Reading a nanobody interface with a DUF427 protein

How does a nanobody grip a surface where aromatic rings, small polar side chains and charges of both signs lie close together? Covering a ring shields it from water, but covering a polar neighbour is costly unless that group finds a new partner. This site on a DUF427 domain-containing protein from Pseudomonadota poses that problem. Every structure and outcome here is computed, not measured in an experiment.

Target: MQPKTDRVIRILPHPARLRVCWRGHVIADTTGALILHEGSYPAVHYIPRADIDMTMLKKTATVTSCPFKGEAVYFSLHSDDATAPDVAWSYEKPFPNVGQISGHLAFDAKVVEFIENNTP

Starting nanobody: EVQLVESGGGLVQPGGSLRLSCAASGFTFSRYAMSWVRQAPGKGLEWIGRIDTDGDTDYNPSLQSLVTISRDNSKNTLYLQMNSLRAEDTATYYCARTYGYDYGMDYWGQGTTVTVSS

Folding the sequences together gives this model.
């Protein structure tokens, strides 16, 4: 619909293995990540839930609305001695034009480390 | 409690200009990025832009030549300046508080209606 056209948001498969690390922990390890490009924003990795160590995540009460993607729910990362509040989010019922990100979580690139293995 | 109240809407002629205001209360305004979104009758939401805590702005590319977002942290007020208005700019305009690193919006105002008609 209006600004929700494909020209505003593009979703592409990530070409390589991607790991998400936080404070020495591997949070996710996937070959099925998606890259979401939205306007002038930095690209965002969306990682299949099945490839994420969900035992390190706790859903919070935070909910936001995005006019392009729908409603997002949030998760904090937890370890024995640290918490990263609302560091991850998921669009569990995304708008149809971005339906591919259903079942995926994204992580704040300022808090976690992304490690890419480029394999032809 | 977080409250956002838009004002300044009304009837304007094509080619005209209008400045909308959003009064914020119930939170530390200066610590949040703020966004403007609009919804034309019968249409979906259209993002207009965002202003960060330091005043940096990011706009919907299709609108950036027509709008300017500003903020006055001493008055807890967000502004939207719109120029060269056309009938397609007829919409309800909402301010919203931006949250998180995906730039979602966790609190919304009730909106103010702008009608562009001769």
């Amino acid at each position: 619909m209006q600004p929700k056209t494909d020209r505003v948001i593009r979703i592409l498969p990530h070409p390589a293995r991607l790991r998400v690390c936080w404070r020495g922990h591997v949070i996710a390890d996937t070959t099925g990540a998606l890259i979401l490009h939205e306007g002038s924003y930095p690209a965002v990795h969306y990682i299949p839930r099945a490839d994420i160590d969900m035992t390190m995540l706790k859903k919070t009460a935070t909910v936001t609305s995005c006019p392009f993607k729908g409603e997002a729910v949030y998760f904090s990362l937890h370890s024995d001695d640290a918490t990263a509040p609302d560091v991850a989010w998921s669009y569990e019922k995304p708008f149809p034009n971005v339906g591919q990100i259903s079942g995926h979580l994204a992580f704040d690139a300022k808090v976690v480390e992304f490690i890419e293995n480029n394999t032809p | 409690e977080v409250q956002l109240v838009e004002s300044g809407g009304g009837l304007v002629q094509p080619g005209g200009s209008l400045r909308l205001s959003c009064a914020a209360s119930g939170f530390t305004f200066s610590r949040y990025a703020m966004s403007w979104v609009r919804q034309a009758p019968g249409k979906g939401l259209e993002w207009i832009g965002r202003i960060d805590t330091d005043g940096d702005t990011d706009y919907n590319p299709s609108l950036q030549s027509l709008v300017t977002i500003s903020r006055d942290n001493s008055k807890n007020t967000l502004y939207l300046q719109m120029n060269s208005l056309r009938a397609e700019d007829t919409a309800t305009y909402y301010c919203a508080r931006t949250y998180g690193y995906d730039y979602g919006m966790d609190y919304w105002g009730q909106g103010t209606t702008v009608t562009v008609s001769s």

Numbering runs sequentially along each chain, without an antibody scheme. The nanobody meets the target through its CDR2 and CDR3 loops and part of its framework. Each mutant is made from the incumbent, the best design so far, and compared with it. Edits carry forward only when a mutant becomes the incumbent.

1. What does D102I+G104T do in CDR3? Prediction: computed binding goes down sharply. Binder D102 forms a salt bridge with target K69 and a hydrogen bond to target Y91, and isoleucine can make neither. Threonine adds bulk where glycine grazes target T64 and S65. The mutant has no reliable pose, and either edit could be responsible.

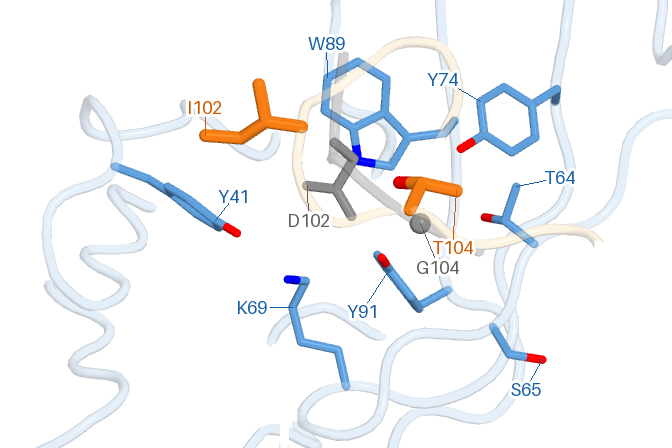
D102I+G104T laid onto the earlier pose near target T64, S65, K69 and Y91, with old side chains gray, new ones orange and target residues blue. Dashes in these pictures mark polar contacts in a single prediction; a bond that most other predictions lack is treated as absent in the text.

2. What follows from lengthening a CDR2 acid with D58E? Prediction: computed binding is essentially unchanged, and the incumbent stays. Aspartate only brushes target S40 and Y41, whereas glutamate forms a salt bridge with target R7 and a hydrogen bond to Y41. These bonds may merely repay the cost of displacing water.

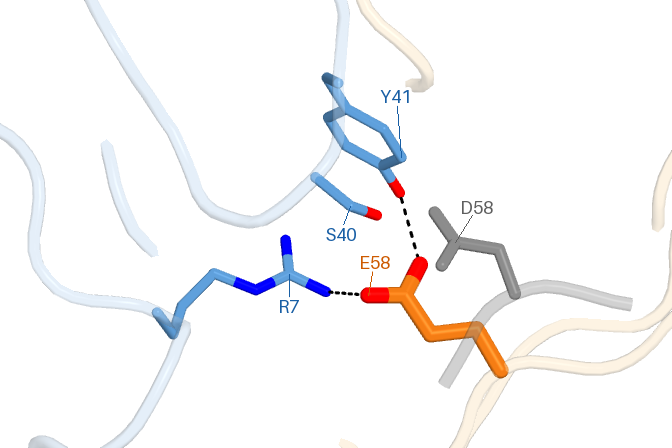
D58E beside target R7, S40 and Y41.

3. How does G104V fare alone? Prediction: the mutant is expected to be a weaker binder. Glycine sits lightly against target T64 and S65, while the valine mutant cannot be placed with confidence. A branched side chain may crowd that strand or restrict the shape of CDR3.

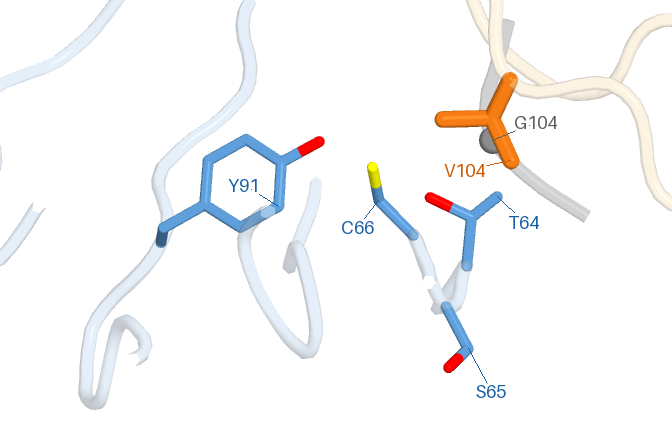
G104V near target T64, S65, C66 and Y91.

4. What about Y103F+D106W in CDR3? Prediction: the predicted effect is negative. Binder Y103 rests against target Y41, and binder D106 skims target V63 and T64. One edit removes a hydroxyl and the other trades a charge for a large ring. The new contacts are uncertain, so the cause stays open.

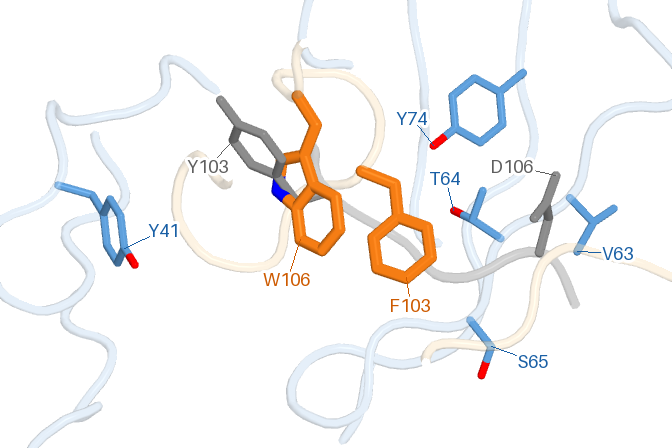
Y103F+D106W with target Y41, V63 and T64.

5. What happens when Y101A+Y103N removes two CDR3 rings? Prediction: computed binding goes up, and this mutant becomes the incumbent. Alanine still lies against target W89 and D108, as tyrosine did, while asparagine keeps only a faint touch on target Y41. Less bulk may let the loop settle better, though neither edit can be credited alone.

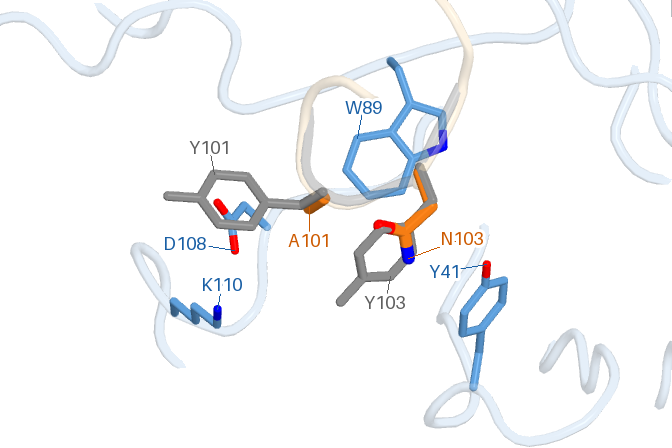
Y101A+Y103N with target Y41, W89 and D108.

6. Where does A101Y+N103L lead? Prediction: computed binding goes down. A ring returns where alanine meets target W89 and D108, and leucine replaces the amide near target Y41. No dependable pose emerges. Crowding at binder position 101 would fit the previous mutant, but the two edits remain entangled.

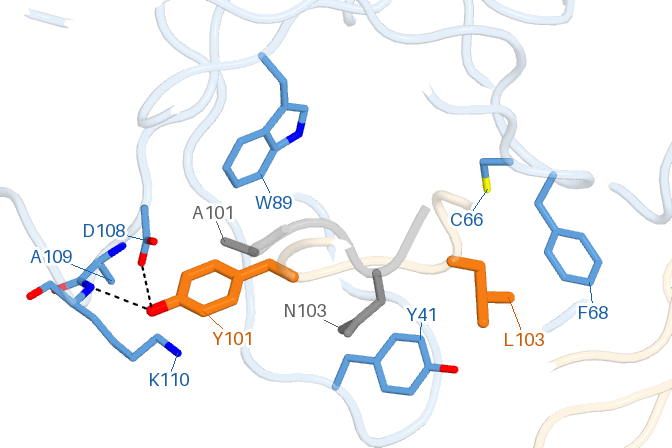
A101Y+N103L near target Y41, F68, W89 and D108.

7. How do the polar replacements D102T+G104Q compare? Prediction: a much weaker binder is expected. Binder D102 pairs with target K69 and, in this incumbent, hydrogen bonds to target W89 and Y91. Threonine lacks its charge, and glutamine needs room beside target T64 and S65. Without a trustworthy pose, both explanations are tentative.

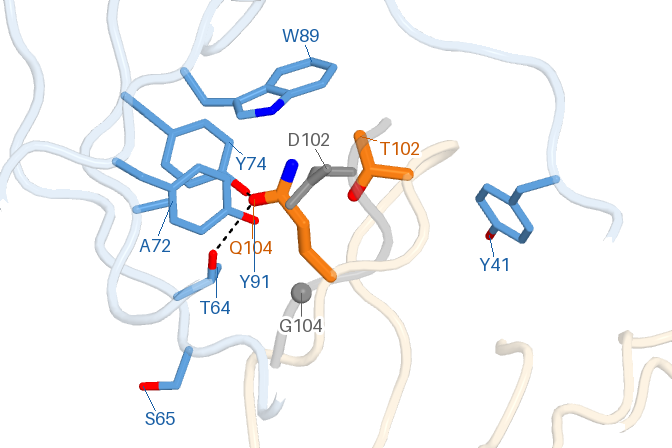
D102T+G104Q among target T64, S65, W89 and Y91.

8. What does D58R+Y99F do across CDR2 and CDR3? Prediction: the predicted effect is strongly negative. Binder D58 has no lasting contact here, but binder Y99 lies against target T62, T64, Y74 and D86 and hydrogen bonds to D86. Phenylalanine cannot make that bond, and arginine might repel target R7. The mutant's placement is too uncertain to tell which matters.

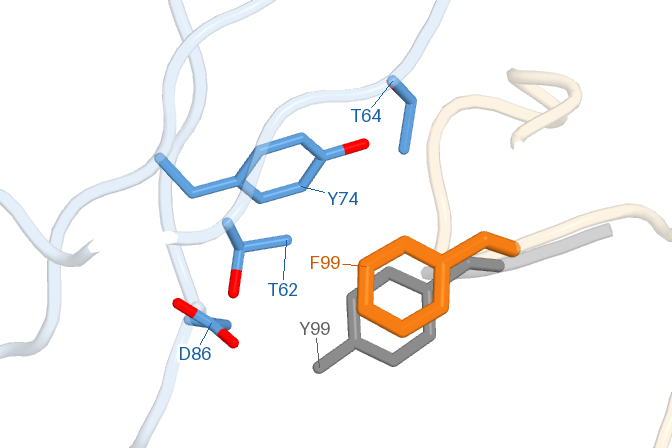
The Y99F edit with target T62, T64, Y74 and D86.

9. What comes of T98V, which swaps a hydroxyl for a methyl in CDR3? Prediction: this mutant is expected to be a stronger binder and becomes the incumbent. Neither residue touches the target consistently. Elsewhere, binder Y99 loses contact with target Y74, and binder E46 approaches the like-charged target D6. These contacts do not explain the gain, which may come from support for the loop's shape.

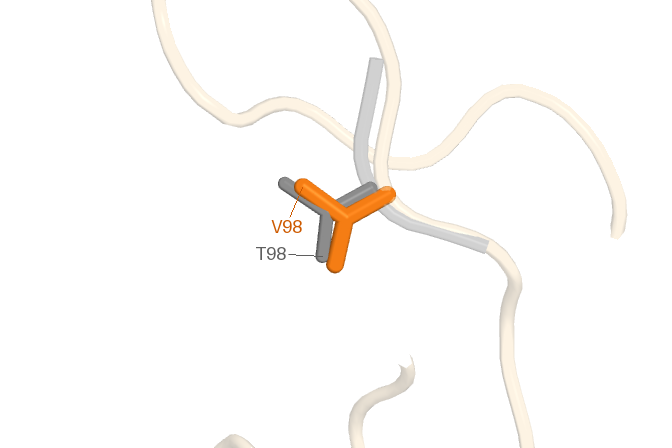
T98V, with no target residue close enough to draw.

10. How does D58E+N103L fare on this background? Prediction: the predicted effect is positive, giving a new incumbent. Aspartate only grazes target R7 and S40, whereas glutamate rests on target Y41 and hydrogen bonds to it. Leucine gives up the contact that asparagine had with that ring. Perhaps CDR2 engages Y41 better as CDR3 releases it, but D58E alone was neutral earlier, so the credit belongs to the pair.

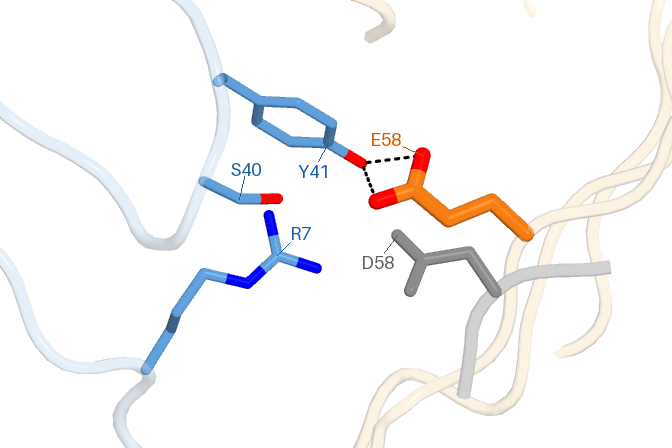
The D58E edit with target R7, S40 and Y41.

11. What is the effect of D102Q+M105L in CDR3? Prediction: computed binding goes down. Glutamine hydrogen bonds to target T64, Y74 and Y91 but loses the salt bridge to target K69. Leucine preserves methionine's backbone bond with target S65 and its contact with target P67. Binder V37 and Y99 also gain contacts with target P67 and Y74, respectively. The missing charge pair is a plausible cause, although leucine may contribute.

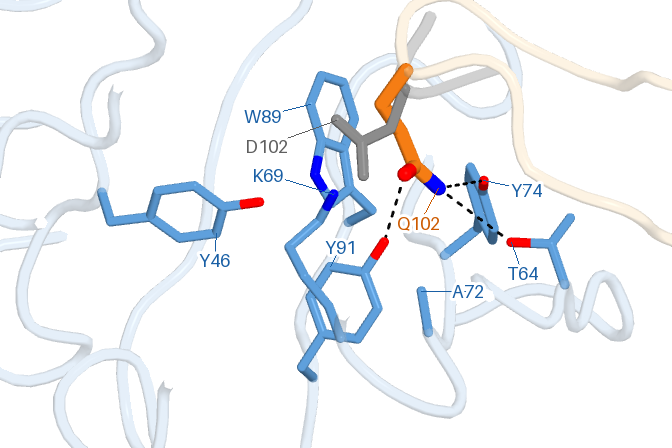
The D102Q edit among target T64, K69, Y74, W89 and Y91.

12. What about E58D+Y99L? Prediction: computed binding goes down steeply. The shorter acid may no longer reach target Y41. Leucine lacks both the flat ring that covers target T62 and T64 and the hydroxyl that bonds to target D86. No reliable pose is available to separate these possibilities.

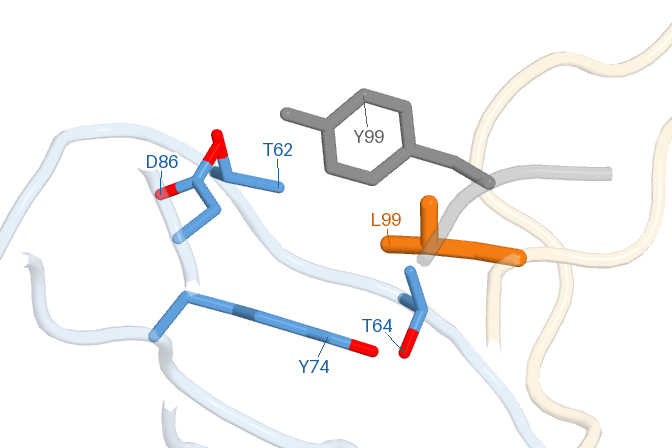
The Y99L edit near target T62, T64, Y74 and D86.

13. How does Y99L+D106A compare with the incumbent? Prediction: it is expected to be a far weaker binder. Binder D106 has only glancing contact with target V63 and T64, while Y99 both packs and bonds to target D86. The new contacts are unresolved, but a second large loss involving Y99L casts suspicion on that edit.

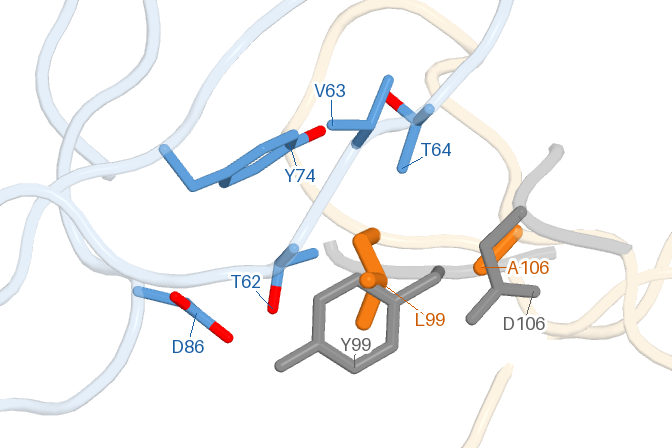
Y99L+D106A with target T62, V63, T64 and D86.

14. What does removing a methyl group with A101G do? Prediction: the predicted effect is negative and large. Alanine sits against target W89 and D108, which glycine scarcely reaches. Binder D102 gains a hydrogen bond to W89 and escapes the like charge of target E38, without making up the difference. The methyl probably supplies useful packing, and glycine may also loosen CDR3.

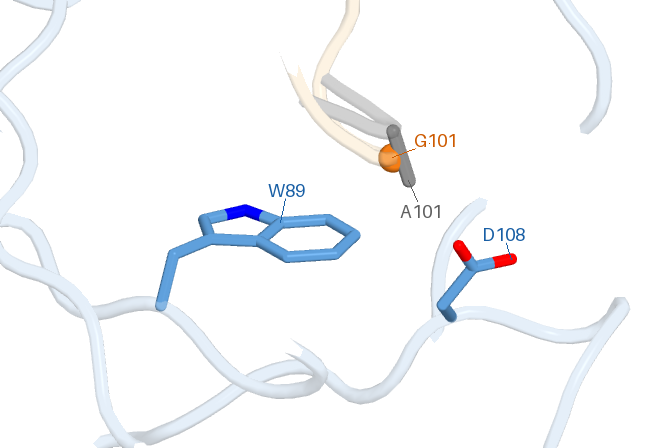
A101G beside target W89 and D108.

15. Where does Y99L+G104D lead? Prediction: computed binding goes far down. Leucine removes the ring and hydroxyl that engage target T62, T64 and D86. Aspartate brings bulk and charge to glycine's place by target T64 and S65. The pose is uncertain, and earlier mutants give reason to suspect both edits.

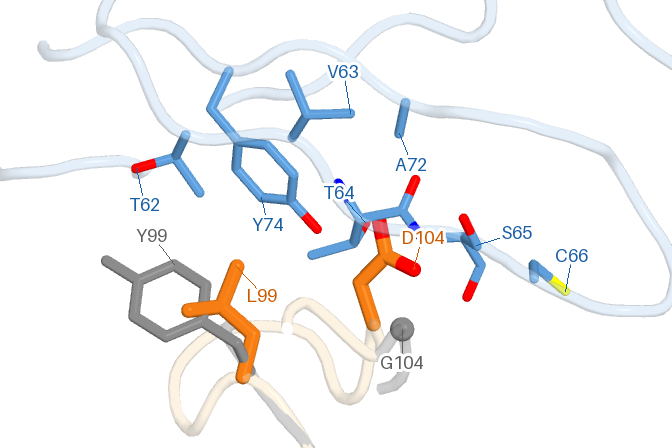
Y99L+G104D laid onto the earlier pose near target T62, T64, S65 and Y74.

16. What does Y99F do by itself? Prediction: a weaker binder is expected. Phenylalanine keeps the packing against target T62, T64 and D86 and adds target Y74, but the hydrogen bond to D86 disappears. This isolates the hydroxyl and suggests that extra ring contact does not replace a polar partner for the target's acid.

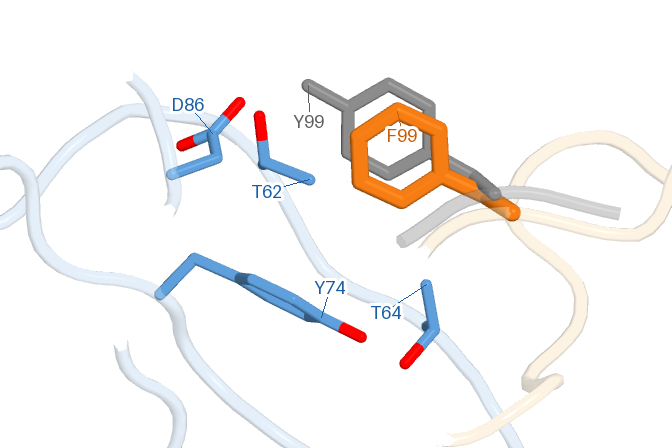
Y99F beside target T62, T64, Y74 and D86.

17. How does M105Q fare? Prediction: the predicted effect is negative. The hydrogen bond with target S65 survives, since it joins the two backbones, but the packing against target P67 is lost. Glutamine is about as long as methionine, so its polar tip is probably the poorer match for proline's nonpolar ring.

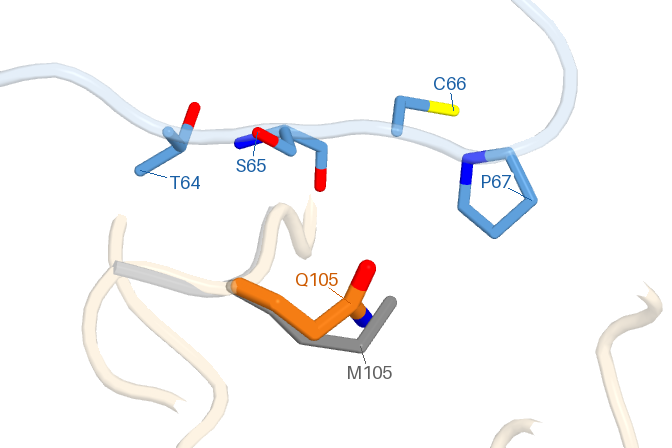
M105Q near target T64, S65, C66 and P67.

The best design overall is mutant 10, which carries D58E+T98V+Y101A+Y103L relative to the start. It is expected to be a much stronger binder than the starting nanobody, and its interface is predicted with moderate confidence.

Final nanobody: EVQLVESGGGLVQPGGSLRLSCAASGFTFSRYAMSWVRQAPGKGLEWIGRIDTDGDTEYNPSLQSLVTISRDNSKNTLYLQMNSLRAEDTATYYCARVYGADLGMDYWGQGTTVTVSS

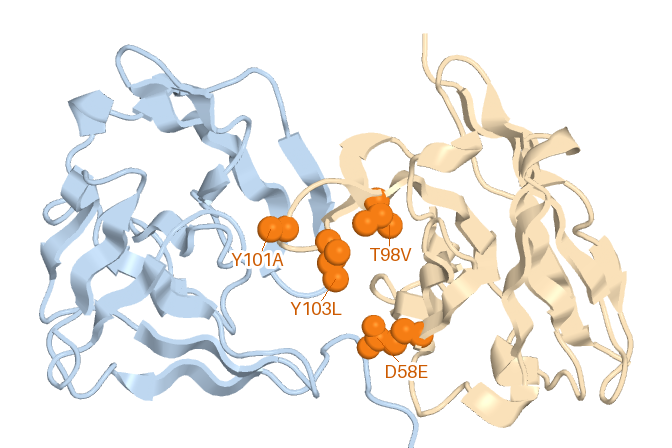
The whole final complex, with the target pale blue, the binder pale orange and side chains that differ from the start as orange spheres.

What does this target want from a binder? The predictions favor a CDR3 with tyrosine at 99, offering a ring to target T62 and T64 and a hydroxyl to target D86. They favor alanine at 101 against target W89 and D108, and a nonpolar side chain such as methionine at 105 against target P67, with its backbone bonded to target S65. Aspartate at 102, paired with target K69, also appears important, though it is never edited alone.

Around that core, binder R50 and E58 hydrogen bond to target Y41, framework W47 lies against target R7 and F68, and framework W108 meets target S65. Valine is favored at binder position 98 despite making no steady contact, and position 103 needs no ring.

The predictions argue against adding a side chain at binder position 104, reducing 101 to glycine, removing the hydroxyl at 99 or putting a polar amide at 105. On the less direct evidence of paired edits, they also discourage leucine at 99, a bulky ring at 101 and loss of the charge at 102.